# Fitting a minibinder to a bacterial sugar transport subunit

A glutamine sits on a loop at this binding site, offering a side chain that can both give and accept hydrogen bonds. Around it lies a mix of hydrophobic and polar residues. The target is the lactose/cellobiose-specific IIB subunit of the phosphotransferase system (PTS) from Lactobacillus iners, or possibly one domain of it. Every structure and effect here is computed, and none comes from a binding measurement.

Target sequence: MNKKVTIACTTGLSASILVTKIKQLITDDAITIESTTASQIADIIKQQKTDLLLLAPQLAYLRDQVNELILQKSNNKILVRYISIDLYSQLNANQTLEQIKKIL

Starting binder sequence: SEEEREVKIYRILLKDPSITIQEKFRALVRLEISFINSGVPEEEVRRIFGELYKEFIEVYEAEEENN

Computed backbone of the complex, before any changes:
Amino acid sequence: MNKKVTIACTTGLSASILVTKIKQLITDDAITIESTTASQIADIIKQQKTDLLLLAPQLAYLRDQVNELILQKSNNKILVRYISIDLYSQLNANQTLEQIKKIL
Amino acid sequence: SEEEREVKIYRILLKDPSITIQEKFRALVRLEISFINSGVPEEEVRRIFGELYKEFIEVYEAEEENN
């Protein structure tokens, strides 16, 4: 099965650094990964454009809004997780990918 | 302004070779969160940190090539 993972931050730039490092570790796994901006989150949730949405620590202020969007759709299957600042700031692609695999 | 001062301080940190790339990234993420928590308008956060993350990426890429 191919699973899509989307890491969101404010402009997409900080997440793109982590995504690039993670892509170097993905060989023939059935995971695709991309980065996105905070402005795209509502659309991604409403249209179910990903399987796992990881929110960077800068986006903690959106927690209530994201939770509300998920609850508005009783059949929404997107998994939403928040990356801690400690994990995110280390740019540890191995640990992040390991956690992604545990969630999926 | 206080915000301009903090940005100038970060740019000095970014050029300091004794500070690791991970420390530079952590400092930038923490600065962004601090601006957001202080109520800096979202559009201004995007503008300021769009610039700073591009500057960080240039430093990051230069250090990867020299390692």
């Amino acid at each position: 099965m191919n699973k899509k993972v989307t890491i969101a931050c404010t402009t997409g730039l900080s997440a793109s650094i982590l995504v690039t490092k993670i892509k170097q570790l993905i060989t023939d796994d059935a995971i695709t990964i991309e980065s996105t901006t905070a402005s795209q989150i509502a659309d991604i949730i409403k249209q179910q454009k990903t399987d796992l949405l990881l929110l960077a620590p800068q986006l903690a202020y959106l927690r209530d809004q994201v939770n509300e969007l998920i609850l508005q759709k009783s059949n929404n299957k997107i998994l939403v997780r928040y990356i801690s600042i400690d994990l995110y700031s280390q740019l540890n692609a191995n640990q992040t990918l390991e956690q992604i695999k545990k969630i999926l | 302004s206080e915000e301009e001062r903090e940005v100038k301080i970060y740019r000095i940190l970014l050029k300091d070779p004794s500070i690791t790339i991970q420390e530079k990234f952590r400092a930038l993420v923490r600065l962004e969160i601090s601006f957001i928590n202080s109520g800096v308008p979202e559009e201004e956060v995007r503008r300021i940190f769009g610039e700073l993350y591009k500057e960080f990426i240039e430093v990051y890429e230069a250090e990867e090539e020299n390692n």

The binder has 67 residues and meets the target with its second and third helices. All mutations are in the binder. Each design is built on and compared with the reference, meaning the best design so far, which at first is the starting sequence.

## The second helix and the target's glutamine loop

What follows from changing valine 29 to phenylalanine, where the valine nestles against the target's Gln58, Ile85 and Tyr88? The mutation is predicted to destabilize the complex severely. The binder no longer has a reliable placement, probably because a rigid ring is too bulky for this space.

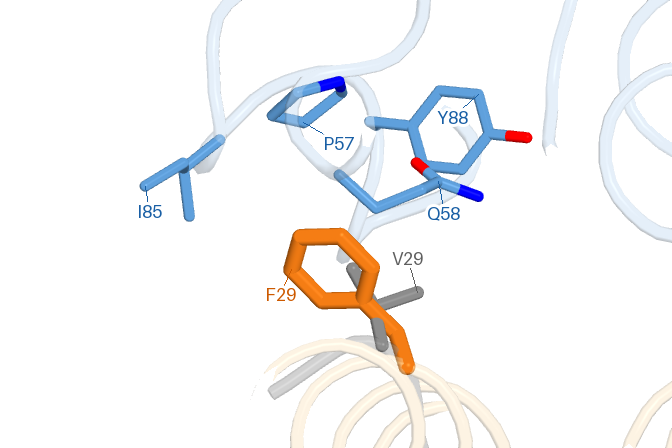
Valine 29 to phenylalanine near the target's Pro57, Gln58, Ile85 and Tyr88, with the old side chain gray, the new one orange and target residues blue. Dashes in these pictures mark polar contacts in a single prediction; the text goes by what most predictions agree on, which may be fewer bonds.

The binder's Glu32 hydrogen bonds to the target's Thr10 and Gln58. How does a design with glutamate 32 to methionine fare? Affinity is expected to fall sharply, and the bound arrangement becomes uncertain. Methionine has a similar reach but no carboxylate, which suggests that those hydrogen bonds help hold the helix in place.

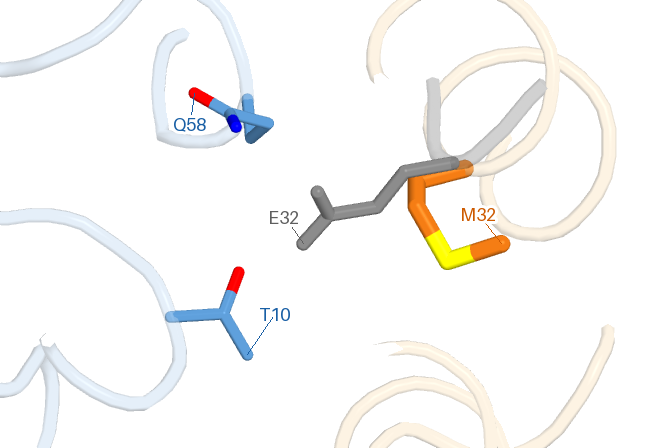
Glutamate 32 to methionine, laid onto the reference pose beside the target's Thr10 and Gln58.

## Isoleucines on the target's surface

What about isoleucine 33 to valine together with phenylalanine 56 to methionine? The binder's Ile33 touches the target's Pro57 and Gln58, while Phe56, on the third helix, covers the target's Ile17. The pair is predicted to destabilize the complex. Val33 trades the target's Pro57 for Ile85, and Met56 only grazes Ile17. The binder's Arg30 gains a salt bridge to the target's Asp86, but its Val29 and Ile57 lose contacts. Looser packing is a plausible cause, though neither mutation can be singled out.

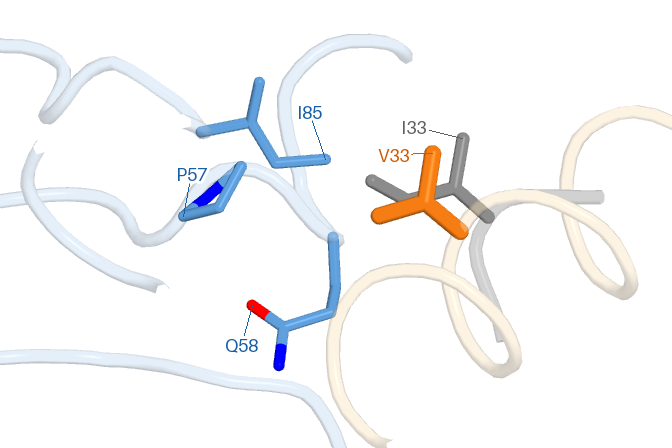
Isoleucine 33 to valine, with the target's Pro57, Gln58 and Ile85.

The binder's Tyr60 also rests on the target's Ile17. What does tyrosine 60 to lysine do? It is expected to reduce affinity. The lysine hardly reaches Ile17, and the binder's Ile57 slips off the target's Leu13. A flexible, charged chain probably covers this hydrophobic patch less well than a ring, and it may be repelled by the target's nearby Lys21.

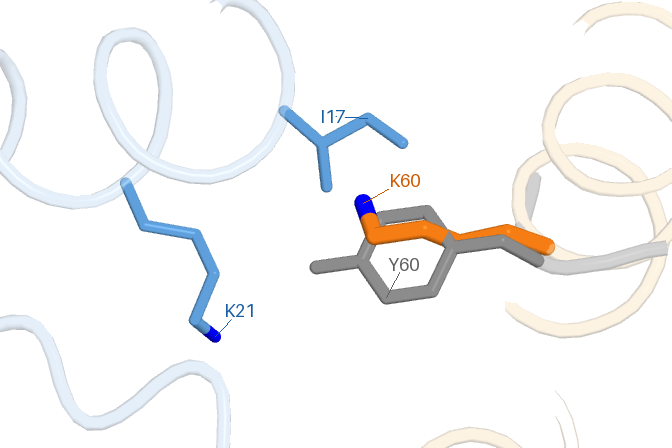
Tyrosine 60 to lysine, with the target's Ile17 and Lys21.

Does lysine 54 to arginine matter, given that the lysine leans on the target's Leu13? Predicted stability stays about the same, and the reference is kept. Arginine makes the same contact, as might be expected of another long, positive side chain.

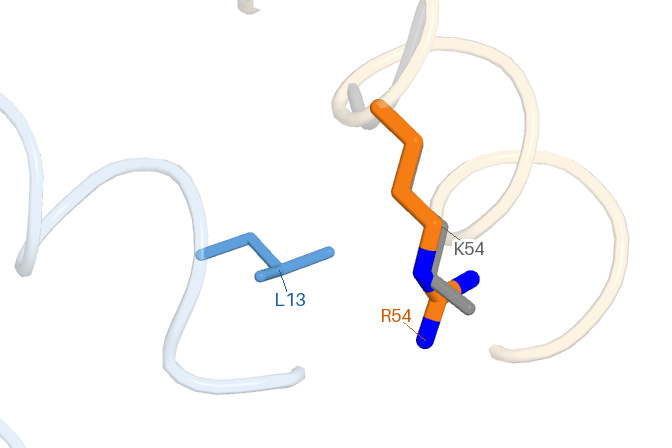
Lysine 54 to arginine beside the target's Leu13.

## Around the target's Tyr88 and Ser89

The binder's Phe25 spreads across the target's Ser14, Ile17, Tyr88, Ser89 and Leu91, and its Arg46 touches the target's Thr11. What comes of phenylalanine 25 to histidine combined with arginine 46 to lysine? This design is predicted to stabilize the complex, and it becomes the reference with both mutations. His25 keeps most of the ring's packing and adds hydrogen bonds to the target's Ser14 and to the backbone of Tyr88 and Ser89. Lys46 merely brushes the target's Thr10 and Thr11. The new hydrogen bonds are an attractive explanation, but this design alone cannot divide the credit.

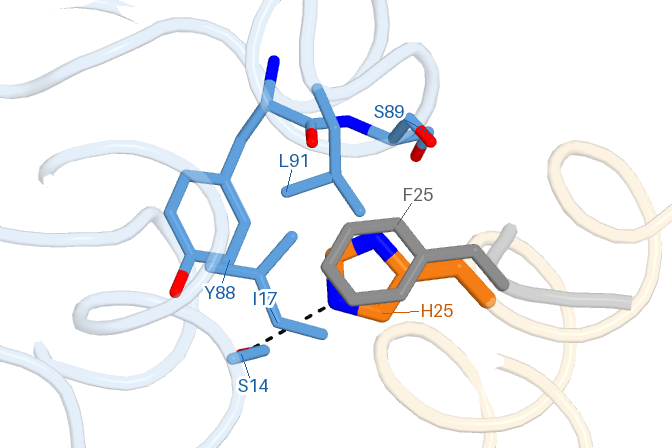
Phenylalanine 25 to histidine among the target's Ser14, Ile17, Tyr88, Ser89 and Leu91.

In this reference, the binder's Val29 lies against the target's Pro57, Ile85 and Tyr88. Where does valine 29 to leucine lead? The mutation is expected to enhance affinity and is carried forward. Leucine keeps those partners and reaches the target's Ser89, to which the binder's Arg26 now hydrogen bonds, although a few contacts elsewhere fade. One extra carbon seems to fill the space without a ring's bulk, and leucine also suits a helix better than valine does.

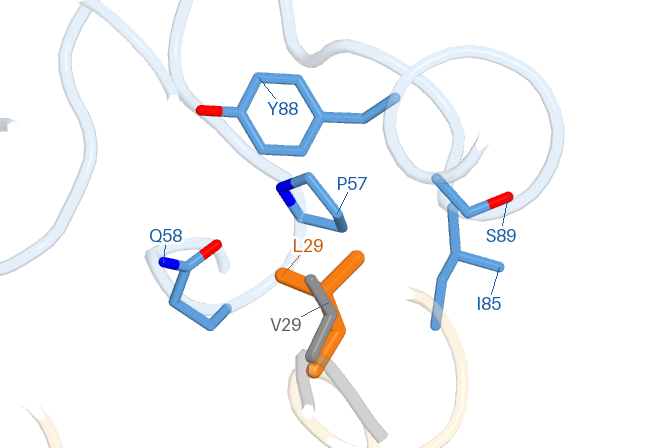
Valine 29 to leucine, with the target's Pro57, Gln58, Ile85, Tyr88 and Ser89.

## Where the two helices meet the target

The binder's Ile57 spans the target's Leu13 and Ile17. What is the effect of isoleucine 57 to histidine? Little change in affinity is expected, so isoleucine stays. Histidine holds on to Ile17 and lets go of Leu13, while the binder's His25 and Tyr53 pick up the target's Ser14. The gains and losses may simply cancel.

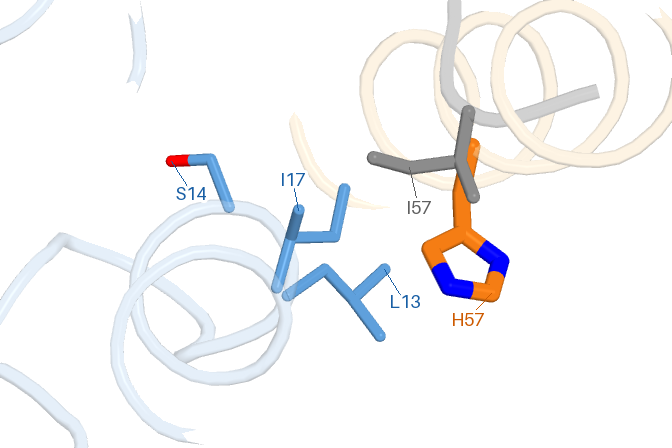
Isoleucine 57 to histidine near the target's Leu13, Ser14 and Ile17.

How does the complex respond to arginine 26 to glutamine plus tyrosine 53 to lysine? The arginine forms a salt bridge with the target's Asp86 and a hydrogen bond with Ser89, while the tyrosine lightly touches the target's Leu13, Ser14 and Gln58. Strong destabilization is predicted, with no dependable binding arrangement. Glutamine cannot form the salt bridge, and lysine puts a charge where a ring was. Either could be responsible.

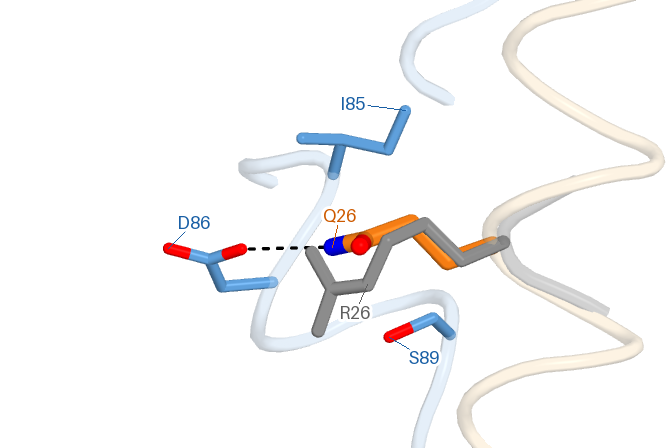
Arginine 26 to glutamine, with the target's Ile85, Asp86 and Ser89.

The binder's Leu29 contacts the target's Pro57, Ile85, Tyr88 and Ser89. What does leucine 29 to methionine bring? The expected result is reduced affinity. Methionine keeps all those partners and adds the target's Gln58, yet the binder's Glu32 loses its hydrogen bond to Gln58, and His25 loses its bond to the target's Tyr88 backbone. The longer side chain may nudge its neighbors out of position, so touching more residues need not mean fitting better.

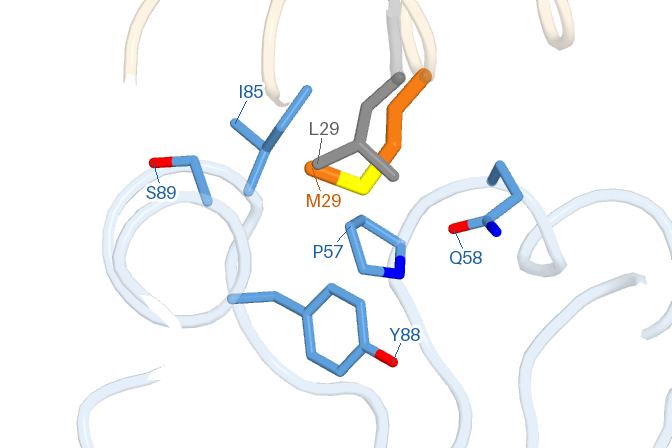
Leucine 29 to methionine, with the target's Pro57, Gln58, Ile85, Tyr88 and Ser89.

## Along the third helix

The binder's Lys54 now only skims the target's Leu13. What does lysine 54 to arginine do in this setting? The complex is predicted to be about as stable as before. Arginine's contact is just as faint, and lysine remains.

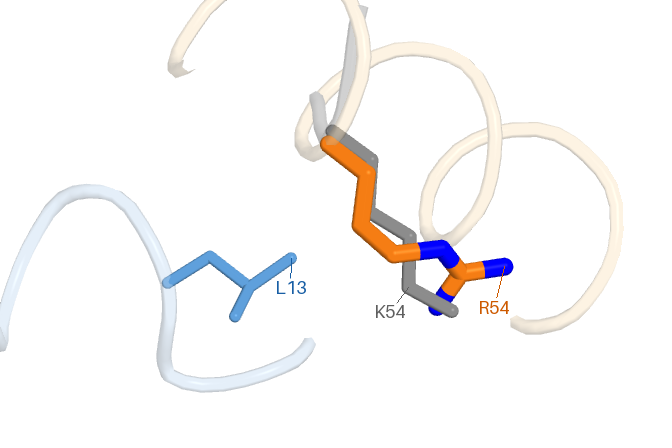
Lysine 54 to arginine, with the target's Leu13.

And lysine 54 to threonine, which puts a short, neutral side chain at that same light contact? Expected affinity is essentially unchanged. Threonine also grazes the target's Leu13, so neither length nor charge seems important here.

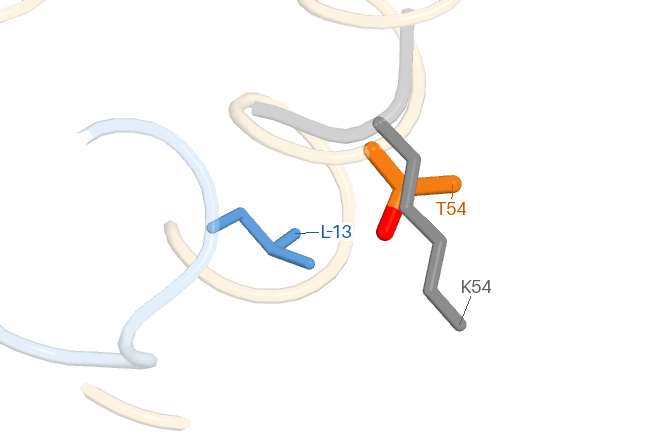
Lysine 54 to threonine next to the target's Leu13.

The binder's Glu42 just reaches the target's Tyr61. What happens with glutamate 42 to methionine? No clear shift in stability is predicted, and the reference stands. Methionine does settle against the tyrosine ring, but this contact may be too peripheral to count for much.

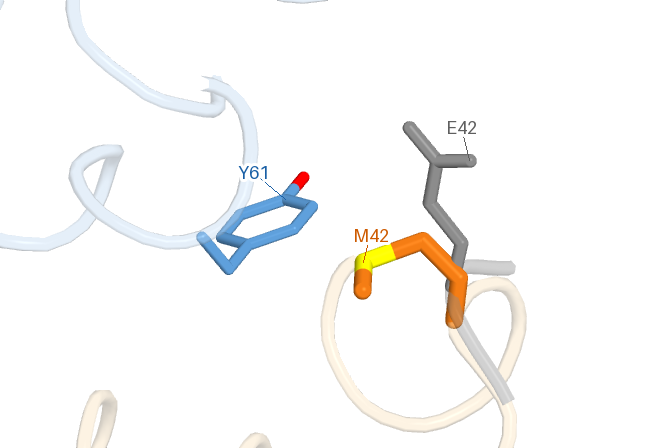
Glutamate 42 to methionine beside the target's Tyr61.

The binder's Glu58 has no lasting contact with the target. What should we expect from glutamate 58 to proline? It is predicted to stabilize the complex, and this design becomes the reference. Proline makes no steady contact either, and the only addition is the binder's Tyr53 resting on the target's Ser14. The contacts hardly explain the gain. Proline often bends or breaks helices, so it may adjust how this one lies.

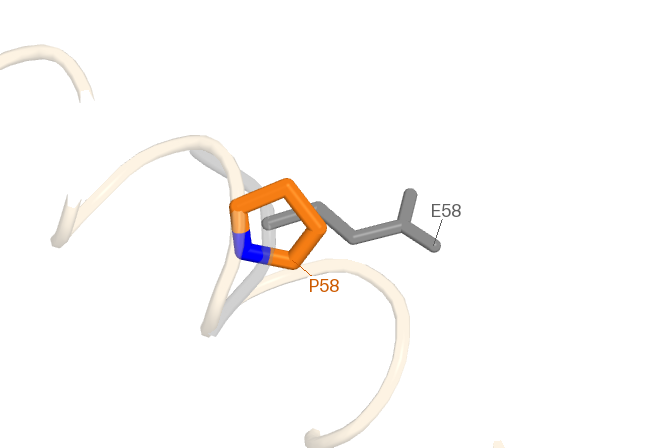
Glutamate 58 to proline in the binder, with no target residue close enough to be drawn.

## The central face of the second helix

What results from arginine 30 to glutamine alongside glutamate 32 to lysine? The arginine scarcely touches the target's Ile85, and the glutamate hydrogen bonds to the target's Thr10 and Gln58. A large drop in affinity is expected, and the binder cannot be placed with confidence. Lysine cannot accept hydrogen bonds as glutamate does. Given the methionine result, position 32 is the likelier cause, though Gln30 may contribute.

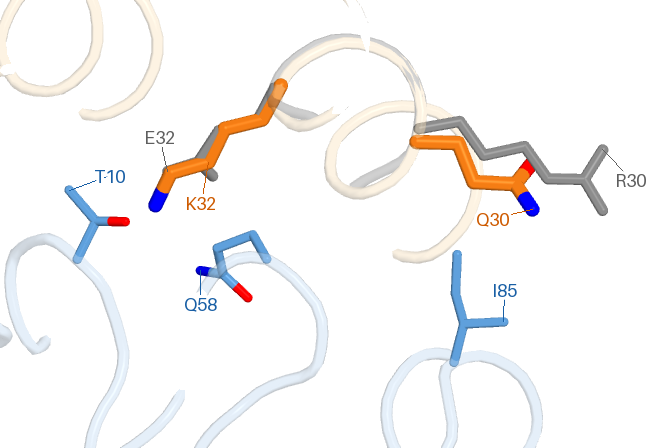
Glutamate 32 to lysine and arginine 30 to glutamine, laid onto the reference pose with the target's Thr10, Gln58 and Ile85.

The binder's His25 hydrogen bonds to the backbone of the target's Tyr88 and Ser89 and presses against both residues and Leu91. How does histidine 25 to serine compare? It is predicted to destabilize the complex greatly. Serine retains only the bond to the Ser89 backbone, and the binder's Arg26 loses its own hydrogen bond to that residue. A small polar group apparently cannot replace the ring's packing.

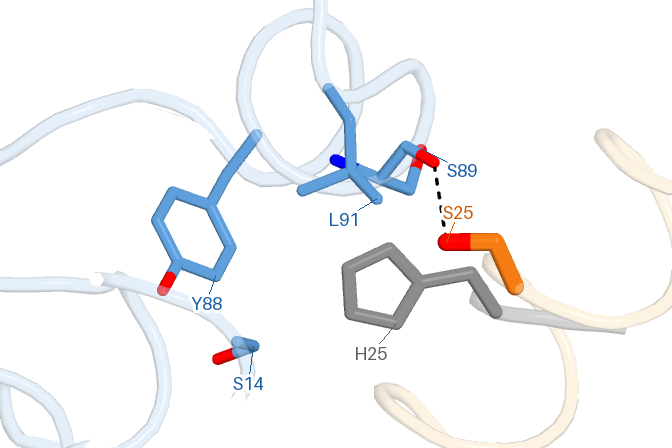
Histidine 25 to serine, with the target's Ser14, Tyr88, Ser89 and Leu91.

What of leucine 29 to phenylalanine paired with lysine 46 to arginine? The leucine sits among the target's Pro57, Ile85, Tyr88 and Ser89, and the lysine passes lightly by the target's Thr10, Thr11 and Ser39. This design is expected to reduce affinity substantially. Phe29 keeps leucine's partners and adds the target's Gln58, while Arg46 remains marginal. Phenylalanine alone was already costly at position 29, so crowding by the ring is the leading suspect.

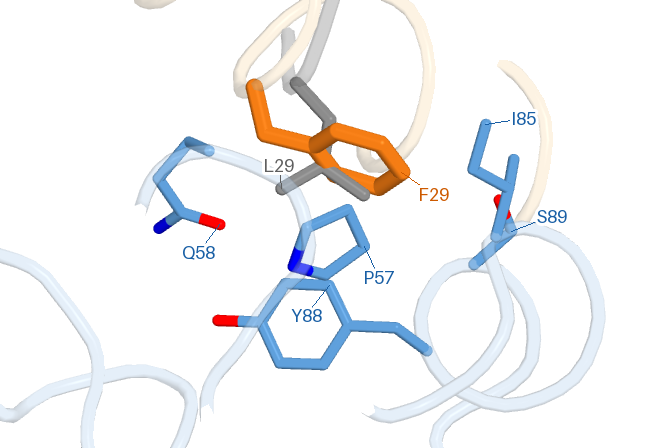
Leucine 29 to phenylalanine, with the target's Pro57, Gln58, Ile85, Tyr88 and Ser89.

The binder's Glu32 bonds to the target's Thr10 and Gln58, and its Gly50 lies just within reach of the target's Thr11 and Leu13. What do glutamate 32 to arginine and glycine 50 to aspartate do together? The predicted complex is far less stable and has no trustworthy arrangement. Arginine, like lysine, donates hydrogen bonds where glutamate accepts them. Aspartate also adds bulk and charge close to the target, so the two effects cannot be separated.

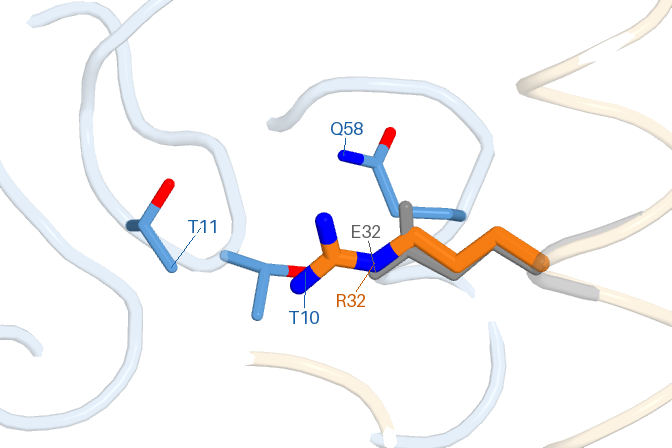
Glutamate 32 to arginine, laid onto the reference pose near the target's Thr10, Thr11 and Gln58.

What does histidine 25 to phenylalanine do, restoring the starting residue where histidine packs against the target's Tyr88, Ser89 and Leu91 and bonds to the backbone? Affinity is expected to decline. Phenylalanine keeps the packing and adds the target's Ser14, but it cannot make the hydrogen bonds. This single mutation supports the idea that histidine contributed to the earlier gain alongside Lys46.

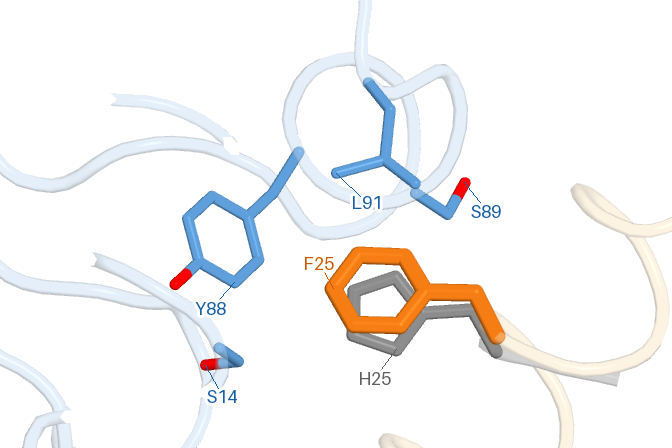
Histidine 25 to phenylalanine, with the target's Ser14, Tyr88, Ser89 and Leu91.

## The whole interface

The best design overall carries phenylalanine 25 to histidine, valine 29 to leucine, arginine 46 to lysine and glutamate 58 to proline. Its interface is modelled with confidence, and it is predicted to form a much more stable complex than the starting binder.

Final binder sequence: SEEEREVKIYRILLKDPSITIQEKHRALLRLEISFINSGVPEEEVKRIFGELYKEFIPVYEAEEENN

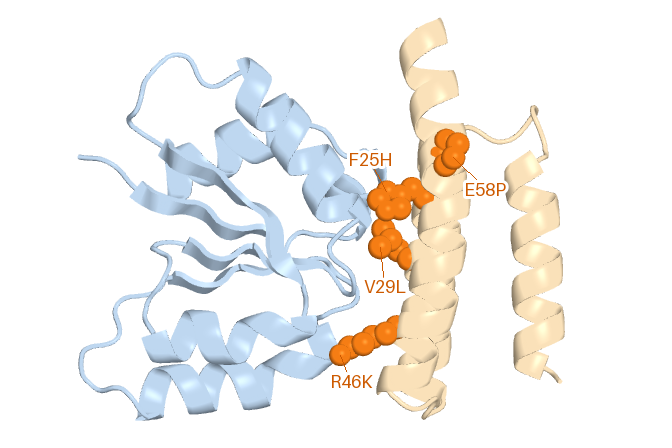
The whole final complex, with the target pale blue, the binder pale orange and side chains that differ from the start shown as orange spheres.

The predictions favor a binder whose second helix carries the interface. Position 25 prefers histidine, a ring that can both pack and hydrogen bond to the backbone of the target's Tyr88 and Ser89. Position 29 prefers leucine, a medium, branched hydrophobic side chain, against the target's Pro57, Ile85 and Tyr88. Position 32 prefers glutamate facing the target's Thr10 and Gln58. Arginine at 26 pairs with the target's Asp86 and looks worth keeping, though it is never changed alone.

On the third helix, the predictions favor hydrophobic cover for the target's Leu13 and Ile17. The binder's Tyr53, Ile57 and Tyr60 supply it, and Tyr60 and Glu64 also engage the target's Lys21. Positions 42, 54 and 57 tolerate the substitutions tried, while the benefit of proline at 58 remains largely unexplained. The choices to avoid are serine or phenylalanine at 25, phenylalanine or methionine at 29, loss of the carboxylate at 32, and lysine at 60.